# Side-chain swaps in an antibody against a PARP-type domain protein

The target is a PARP-type domain-containing protein from Lachnospiraceae, possibly a single domain of it. Its binding site combines loops rich in charged residues with neighbouring helix and strand positions.

Target sequence: MIELTDKKKKSLLEKYKERHGGCAICPGCKEYIRGSDELADVEYIKTKRGTEVFLHRGCFEKVWR

The binder is an antibody Fv with a heavy chain (HC) and a light chain (LC), numbered sequentially along each chain.

Starting design: VH: QVQLVQSGAEVKKPGASVKVSCKAFGYTSTFRISHWVRQAPGQGLEWVGWIKLDSGKTNYAQKFQGRVTMTRDTSISTAYMELSRLRSDDTAVYYCARYQPGETYQLIWGQGTMVTVSS VL: DIQMTQSPSSVSASVGDRVTIACRASESIKYDLNWYQQRPGKAPQLLIYAASHLVSGVPSRFSGSGSGTDFTLTINSLQPEDFATYYCQQDYSYPRTFGGGTKLEIK

Computed backbone of the complex, before any changes:
Amino acid sequence: MIELTDKKKKSLLEKYKERHGGCAICPGCKEYIRGSDELADVEYIKTKRGTEVFLHRGCFEKVWR
Amino acid sequence: QVQLVQSGAEVKKPGASVKVSCKAFGYTSTFRISHWVRQAPGQGLEWVGWIKLDSGKTNYAQKFQGRVTMTRDTSISTAYMELSRLRSDDTAVYYCARYQPGETYQLIWGQGTMVTVSS
Amino acid sequence: DIQMTQSPSSVSASVGDRVTIACRASESIKYDLNWYQQRPGKAPQLLIYAASHLVSGVPSRFSGSGSGTDFTLTINSLQPEDFATYYCQQDYSYPRTFGGGTKLEIK
């Protein structure tokens, strides 16, 4: 997990959404991640293969145990 | 199965305060945020704010800053919205809303609480 | 605050018609646009999120499109239960704001 500024997270999220039909889904709670979400509560993970994942902090424990 | 039940209708005079409750039944452990939206009679929807149920952090629309206070009691799965210094144009139905656990993009609404402000 | 402007404010239509409702944001909200349906005397219900994604259980005659500042809701083959008021709402930035609504009436 990389600590990013809220501005950088927002930029990454917006670019991700452009590539994925306008939508990013937290895999933990299954809610879409909005531009207005508190970005301090959003985690960004990029896998070795380059897969990007956005999720809420509270959901990280439910997904990666 | 999942329900939001709000407190009953209120009639208030200008200058008073009102506190509306919203109790969740069912899968409450996955709800993160309680949203509040109001609707004046014959008018459109207006977002008031939200409260995070785990932390108590709030975010209010600028129009309501200084007059609205949102709180919660997680032990009884209840969120509250208090609006002070009431005016006649605060007359509206006040709704709470939360996303349904385990369902993508389903929004669960309370039944609404009518608040009437009249002299 | 981001202002959301809906047009038209009302529309009269018949069962079977195709209806299009427009929503314009005062600045780019990317894809963060929701559509709600509200039947008289009922709480609103979310129909569409992220501009074009249907909520589970919403009939396929509803569709959403757009990005940036210009968005549309389309109802193909209008049904009796579709006579309601429709609201757009942005959740790109706070405060989250609604459009003024479009009342869809029986002709």

All structures and binding effects described here are computed, and none is measured.

In the starting model, HC Arg32 pairs with target Glu31, and HC Lys52 with target Glu38 and Asp41. The first LC loop meets the target helix around Lys17, while the third lies along target Arg34 to Asp37. Each candidate is made from the working design, the best so far, and compared with it.

## LC p.Asn34Met

Q: Is LC p.Asn34Met predicted to weaken or strengthen binding?

A: Neither; predicted binding is steady. In CDR-L1, Asn34 has no lasting target contact. Methionine reaches target Tyr32 and LC Asp91 gains a hydrogen bond to target Ser36, but LC Ala50 leaves target Cys23. These changes may cancel out, and the swap is not kept.

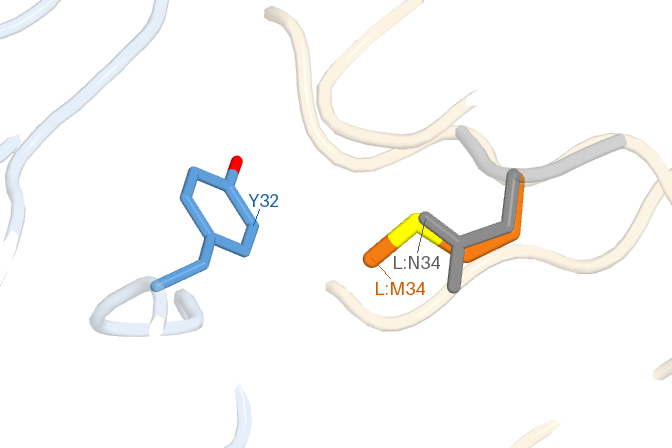
LC p.Asn34Met beside target Tyr32, with the old side chain gray, the new one orange and the target blue. Here and below, any dashes link polar atoms that lie close in one sampled model; the text goes by what most predictions agree on, which may be fewer bonds.

## LC p.Tyr31Gln

Q: Does the LC p.Tyr31Gln candidate outperform the working design at predicted binding?

A: No, it underperforms and is dropped. Tyr31 in CDR-L1 rests against target Glu18 and Gly22. The glutamine candidate cannot be placed reliably, but a flat ring plausibly covers the exposed backbone at a glycine better than a flexible amide does.

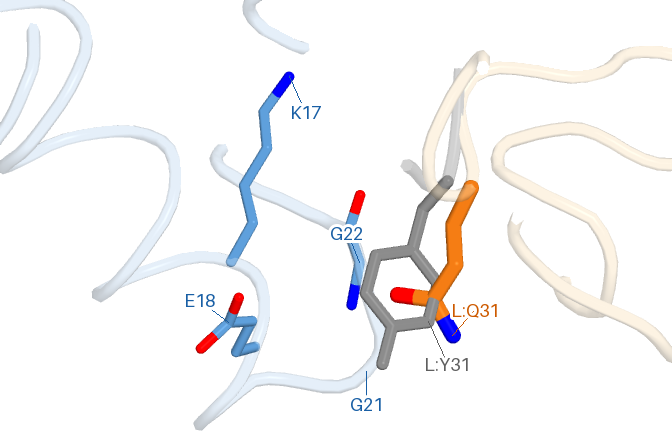
LC p.Tyr31Gln with target Lys17, Glu18, Gly21 and Gly22.

## LC p.Asp32His and LC p.Asn34Phe

Q: With LC p.Asp32His and LC p.Asn34Phe, does the candidate gain or lose affinity?

A: It loses predicted affinity, so neither swap stays. Asp32 in CDR-L1 forms a salt bridge with target Lys17 and a hydrogen bond to the target Gly35 backbone. Histidine removes that negative charge, while phenylalanine adds bulk at a previously unengaged position. The new arrangement is uncertain, and either swap could be responsible.

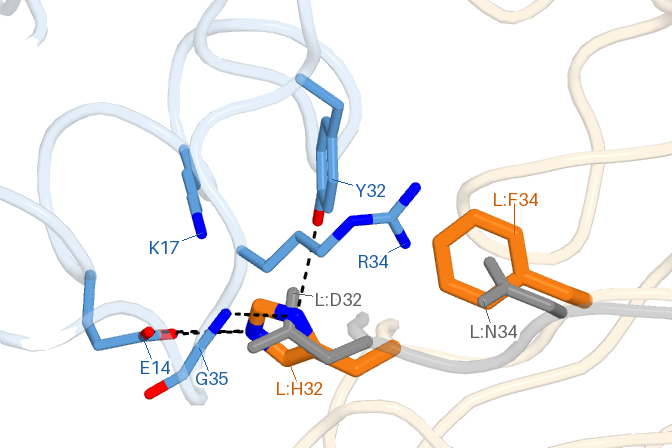
LC p.Asp32His and LC p.Asn34Phe with target Lys17, Tyr32, Arg34 and Gly35.

## LC p.Asp32Gly

Q: If the LC p.Asp32Gly candidate were built, would it beat the working design?

A: Probably not; it is predicted to fall short, and aspartate stays. No dependable pose emerges, but glycine has no side chain to offer target Lys17 or Gly35. Because this swap comes alone, it suggests that the aspartate itself matters.

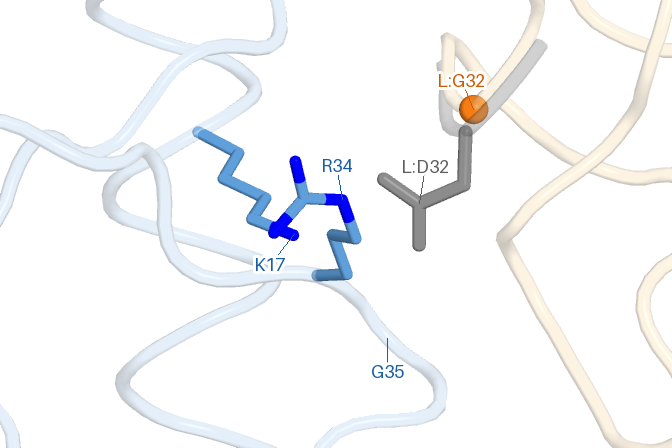
LC p.Asp32Gly with target Lys17, Arg34 and Gly35.

## LC p.Tyr49Arg

Q: Does LC p.Tyr49Arg favour binding or disfavour it?

A: It disfavours predicted binding and is set aside. This framework tyrosine lies against target Tyr32. Where arginine would settle is unclear, though it probably sacrifices aromatic packing and may bring unwelcome positive charge near target Lys30 and Arg34.

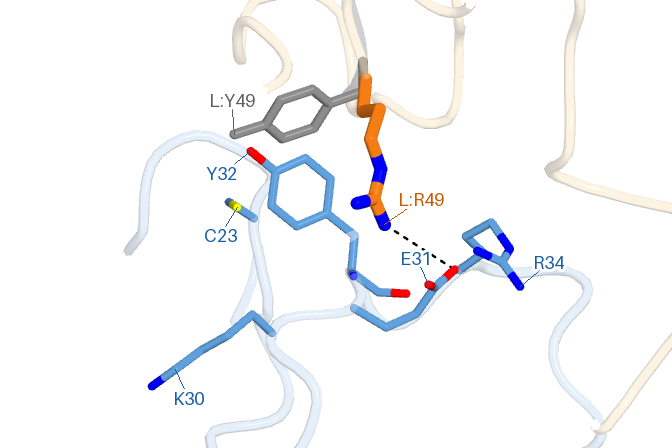
LC p.Tyr49Arg with target Cys23, Lys30, Tyr32 and Arg34.

## HC p.Lys52Tyr and LC p.Asp32Gln

Q: Do HC p.Lys52Tyr and LC p.Asp32Gln together improve, impair or maintain binding?

A: They likely impair it, by prediction, and both are dropped. Neutral residues replace the CDR-H2 lysine that pairs with target Glu38 and Asp41 and the aspartate that pairs with target Lys17. Lost charge pairing is a reasonable explanation, but the pose is unresolved and the swaps' effects cannot be separated.

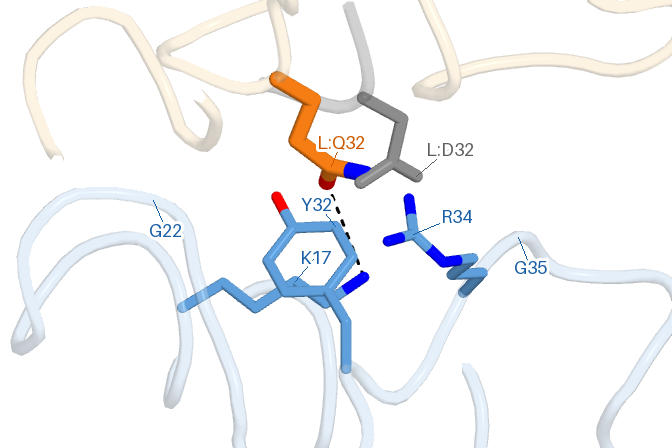
LC p.Asp32Gln with target Lys17, Tyr32, Arg34 and Gly35.

## HC p.Lys52Arg and LC p.Arg96Gln

Q: Do HC p.Lys52Arg and LC p.Arg96Gln weaken or strengthen binding?

A: Neither; computed binding holds steady, and the working design stands. HC Arg52 keeps the salt bridge to target Asp41 but not Glu38. In CDR-L3, Gln96 only grazes the target, giving up a hydrogen bond to target Ser36 and a salt bridge to Asp37. It also removes a positive charge beside target Arg34, which may compensate.

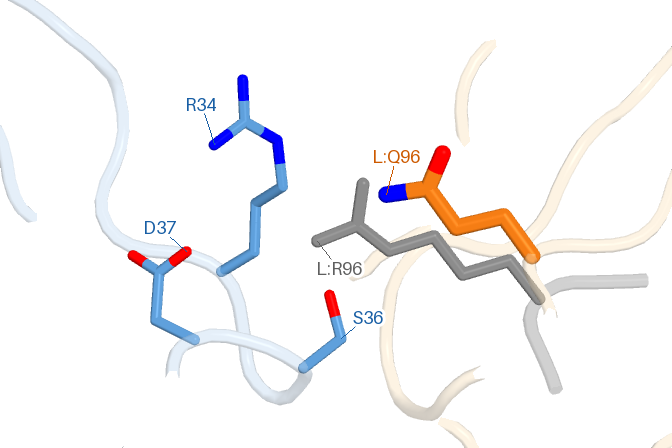
LC p.Arg96Gln with target Arg34, Ser36 and Asp37.

## HC p.Gln100Asn

Q: Does the HC p.Gln100Asn candidate outperform the working design at binding?

A: No, they are predicted to perform alike, so glutamine stays. Neither amide at this CDR-H3 position steadily engages the target. Contacts elsewhere shuffle without evident benefit: for example, HC Arg32 meets target Cys29, while LC Tyr92 loses its hydrogen bond to target Glu14.

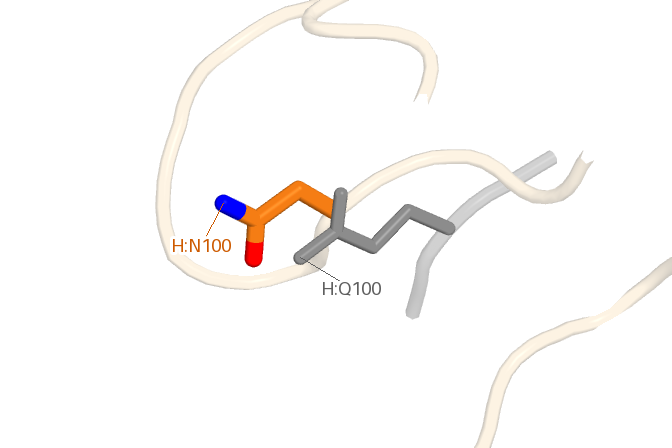
HC p.Gln100Asn, with no target residue close enough to draw.

## LC p.Asp91Tyr

Q: Does the LC p.Asp91Tyr candidate gain or lose affinity against the working design?

A: It loses a great deal of predicted affinity and is discarded. Asp91 in CDR-L3 nestles against target Arg34, forming a salt bridge, while its backbone hydrogen-bonds to target Ser36. The tyrosine candidate has no trustworthy pose. Beyond removing the charge, its large ring may crowd the target loop and disrupt those backbone bonds.

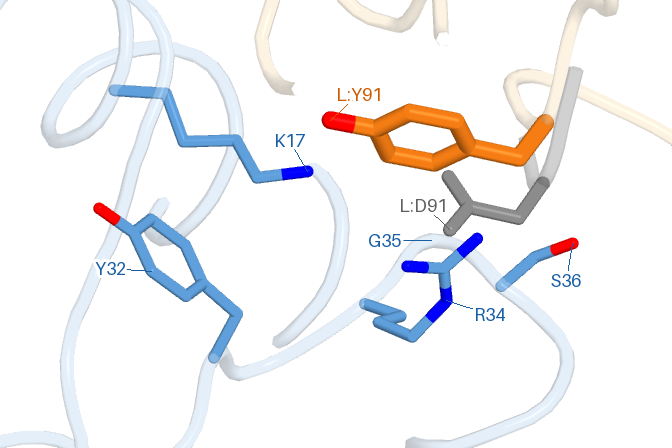
LC p.Asp91Tyr with target Tyr32, Arg34, Gly35 and Ser36.

## HC p.Arg32Ser and LC p.Asp32Tyr

Q: Would a candidate built with HC p.Arg32Ser and LC p.Asp32Tyr beat the working design?

A: Probably not; it is expected to fall short, and neither swap is kept. Arg32 in CDR-H1 pairs with target Glu31 and leans on target His56. Serine is short and neutral, and tyrosine cannot replace the LC salt bridge to target Lys17. The new contacts are uncertain, as is each swap's share of the loss.

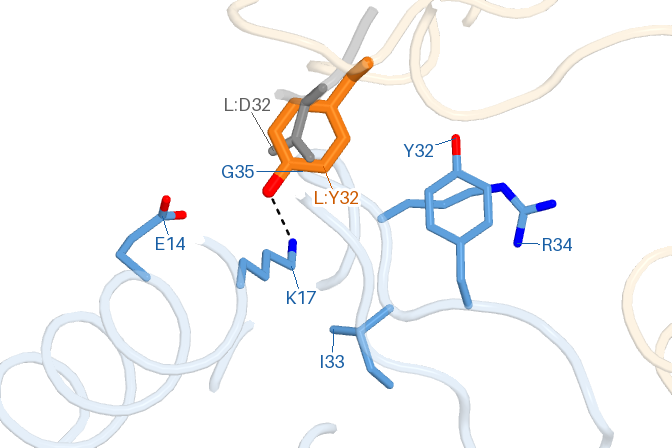
LC p.Asp32Tyr with target Glu14, Lys17, Tyr32 and Gly35.

## LC p.Tyr31His

Q: Does LC p.Tyr31His favour binding or disfavour it?

A: Neither, the prediction suggests, and tyrosine stays. Histidine still covers target Gly22 but loses Glu18, and some LC contacts with target Lys10 and Glu14 fade. Since glutamine does worse here, a flat ring over the glycine may be the useful feature.

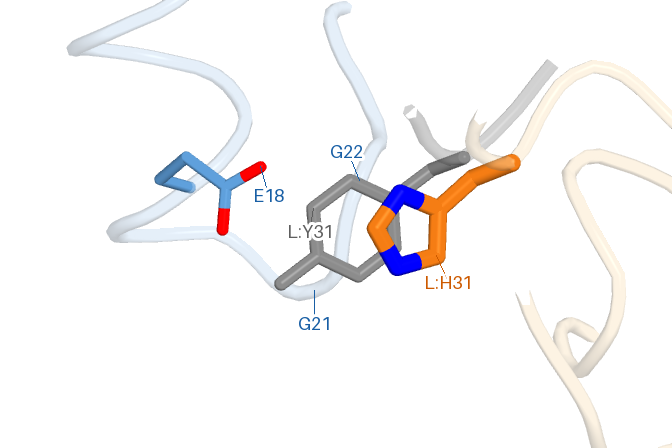
LC p.Tyr31His with target Glu18, Gly21 and Gly22.

## LC p.Lys30Tyr

Q: Is LC p.Lys30Tyr expected to improve, impair or maintain binding?

A: It likely maintains predicted binding and is not adopted. Lysine and tyrosine at this CDR-L1 position both rest on target Glu14. The lysine makes no salt bridge in the working design, which may explain why its charge is dispensable.

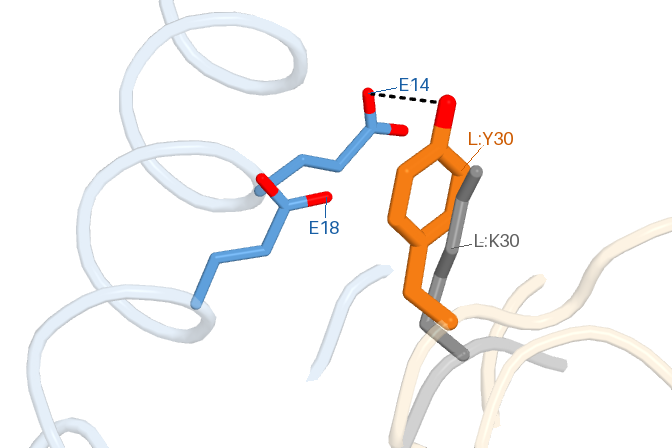
LC p.Lys30Tyr with target Glu14 and Glu18.

## LC p.Tyr94Asn

Q: Does LC p.Tyr94Asn weaken or strengthen binding?

A: It strengthens predicted binding, and this candidate becomes the working design. In CDR-L3, asparagine preserves tyrosine's hydrogen bond to the target Ser36 backbone but loses the packing against that residue. A compact polar group may fit the loop more easily, although the contacts alone do not explain the gain.

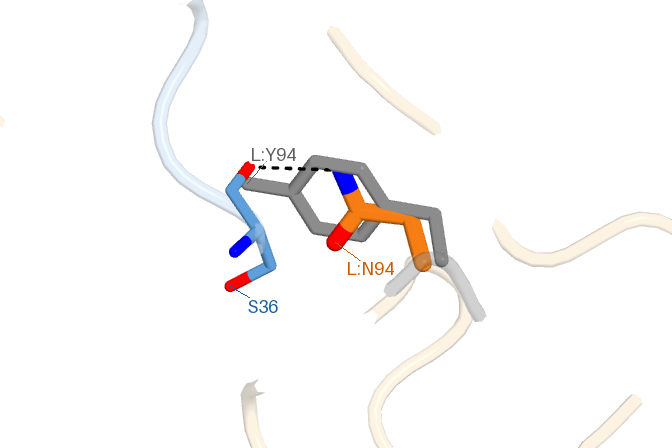
LC p.Tyr94Asn with target Ser36.

## HC p.Ile33Tyr and HC p.Lys52Asn

Q: With HC p.Ile33Tyr and HC p.Lys52Asn, does the candidate outperform the working design?

A: Yes, it outperforms in predicted binding, and both swaps carry forward. Ile33 in CDR-H1 has no stable target contact, whereas tyrosine lies against target Asp37 and Glu38 and hydrogen-bonds to the Glu38 backbone. HC Asn52 trades lysine's salt bridges for a hydrogen bond to target Glu38.

HC Trp50 and Ser55 also engage that glutamate, while some packing elsewhere is lost, including HC Tyr99 on target Glu31. Close packing and hydrogen bonds may suit this acidic patch better than the lysine does, but neither swap can be credited alone.

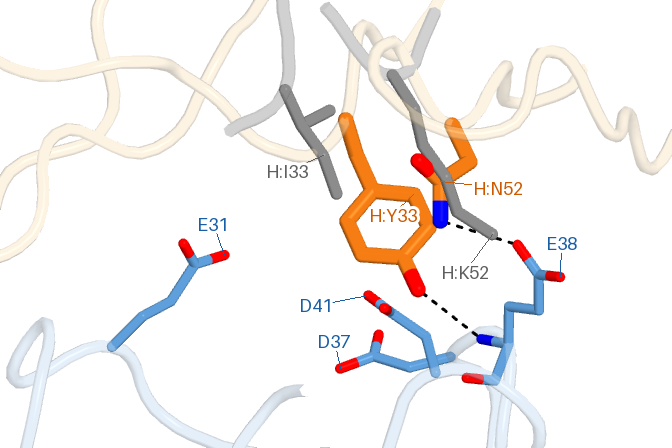
HC p.Ile33Tyr and HC p.Lys52Asn with target Glu31, Asp37, Glu38 and Asp41.

## HC p.Tyr105His

Q: Does the HC p.Tyr105His candidate gain or lose affinity?

A: It gains predicted affinity and becomes the working design. Tyr105 in CDR-H3 touches target Tyr32 and hydrogen-bonds to target Arg34. Histidine instead sits against target Glu31, which also gains a hydrogen bond from the HC Gly102 backbone. The smaller ring may let the loop settle closer to that glutamate.

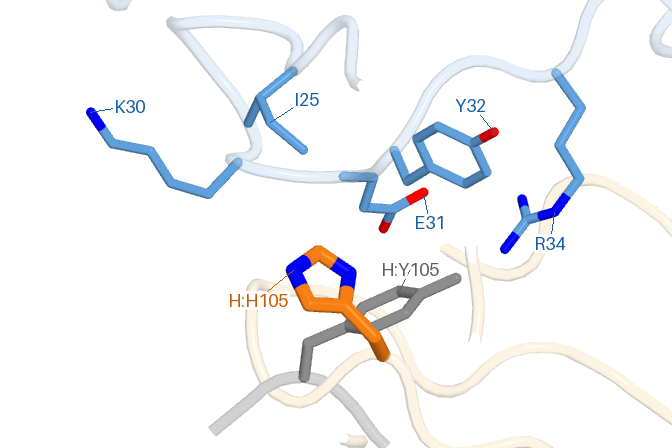
HC p.Tyr105His with target Lys30, Glu31, Tyr32 and Arg34.

## LC p.Arg96Leu

Q: If built, would the LC p.Arg96Leu candidate beat the working design?

A: Probably not; they are predicted to be even, so arginine stays. Leucine still touches target Ser36 but gives up the hydrogen bonds there and the salt bridge to target Asp37. Among other shifts, LC Asp91 loses its salt bridge to target Arg34 and gains a backbone bond to target Gly35. As with glutamine, relieving repulsion from target Arg34 may offset the losses.

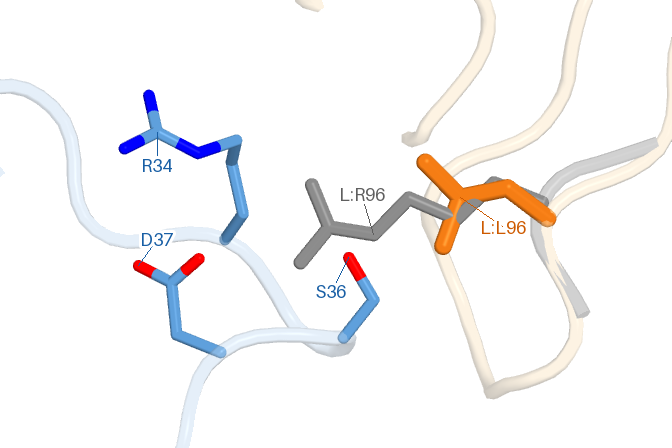
LC p.Arg96Leu with target Arg34, Ser36 and Asp37.

## HC p.Ser29Phe

Q: Does HC p.Ser29Phe favour binding or disfavour it?

A: Neither, it seems from the prediction, and the swap is left out. Neither residue at this CDR-H1 position holds a target contact. Indirect changes appear to balance: HC Phe31 meets target Cys29 and Glu31, for instance, while HC Arg32 loses its salt bridge to that glutamate.

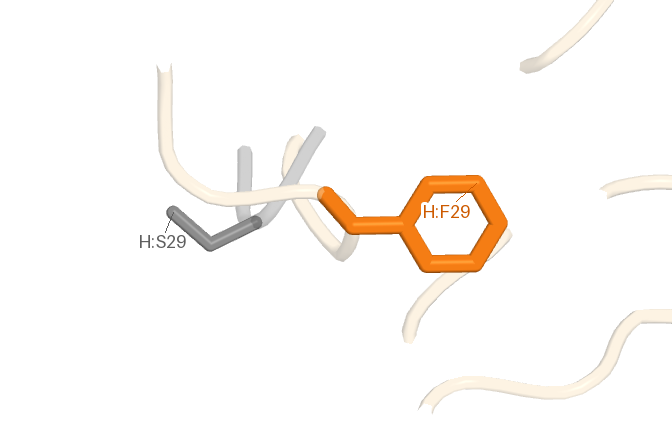
HC p.Ser29Phe, with no target residue near enough to show.

## HC p.Asp54Ser

Q: Is HC p.Asp54Ser expected to improve, impair or maintain binding?

A: It likely improves predicted binding and joins the working design. Neither side chain at this CDR-H2 position makes steady contact, though LC Lys30 now rests on target Glu14 and Glu18. Local contacts do not explain the gain. One possibility is that serine eases longer-range repulsion between this loop and the target's acidic patch.

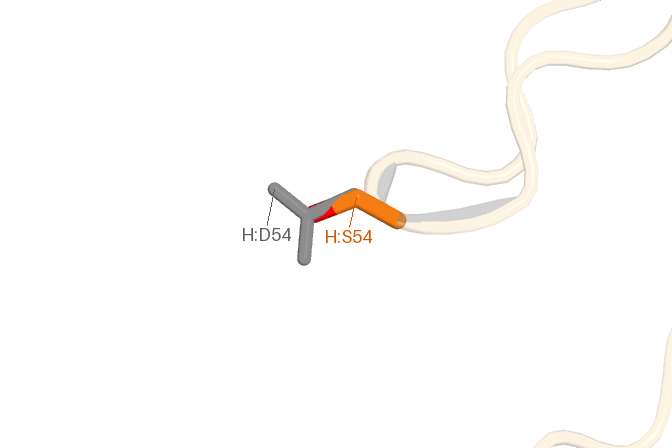
HC p.Asp54Ser, with no target residue within drawing range.

## The final design

The best design overall combines LC p.Tyr94Asn with HC p.Ile33Tyr, p.Lys52Asn, p.Asp54Ser and p.Tyr105His. Its predicted binding is far better than the starting design's, and its interface is modelled with confidence.

Final sequence: VH: QVQLVQSGAEVKKPGASVKVSCKAFGYTSTFRYSHWVRQAPGQGLEWVGWINLSSGKTNYAQKFQGRVTMTRDTSISTAYMELSRLRSDDTAVYYCARYQPGETHQLIWGQGTMVTVSS VL: DIQMTQSPSSVSASVGDRVTIACRASESIKYDLNWYQQRPGKAPQLLIYAASHLVSGVPSRFSGSGSGTDFTLTINSLQPEDFATYYCQQDYSNPRTFGGGTKLEIK

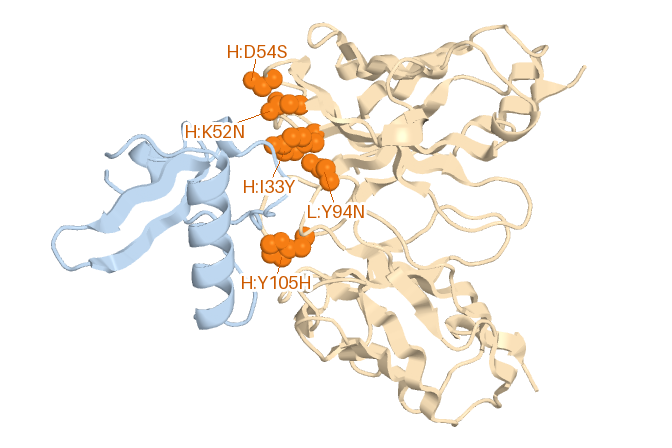
The final complex, with the target pale blue, the binder pale orange and side chains that differ from the start as orange spheres.

## What this target wants from a binder

The predictions favour small acidic side chains at LC 32 and LC 91, facing target Lys17 and Arg34. Fit may matter as much as charge at LC 91, since its salt bridge can lapse without apparent cost. They also favour rings at LC 31, over target Gly22, and LC 49, against target Tyr32.

Along target Ser36 to Asp41, the preferred arrangement combines aromatic packing from HC Tyr33 and Trp50 with compact hydrogen-bonding groups at HC Asn52, HC Ser55 and LC Asn94. HC Lys57 supplies a countercharge to target Glu38, and neutral serine is preferred to aspartate at HC 54. Around target Glu31, the favoured design uses HC His105, the HC Gly102 backbone and HC Arg32.

LC 30 and LC 96 tolerate the alternatives tried. The changes to avoid, according to the predictions, are a bulky ring at LC 91, loss of the aspartate at LC 32, and flexible polar side chains in place of the rings at LC 31 and LC 49.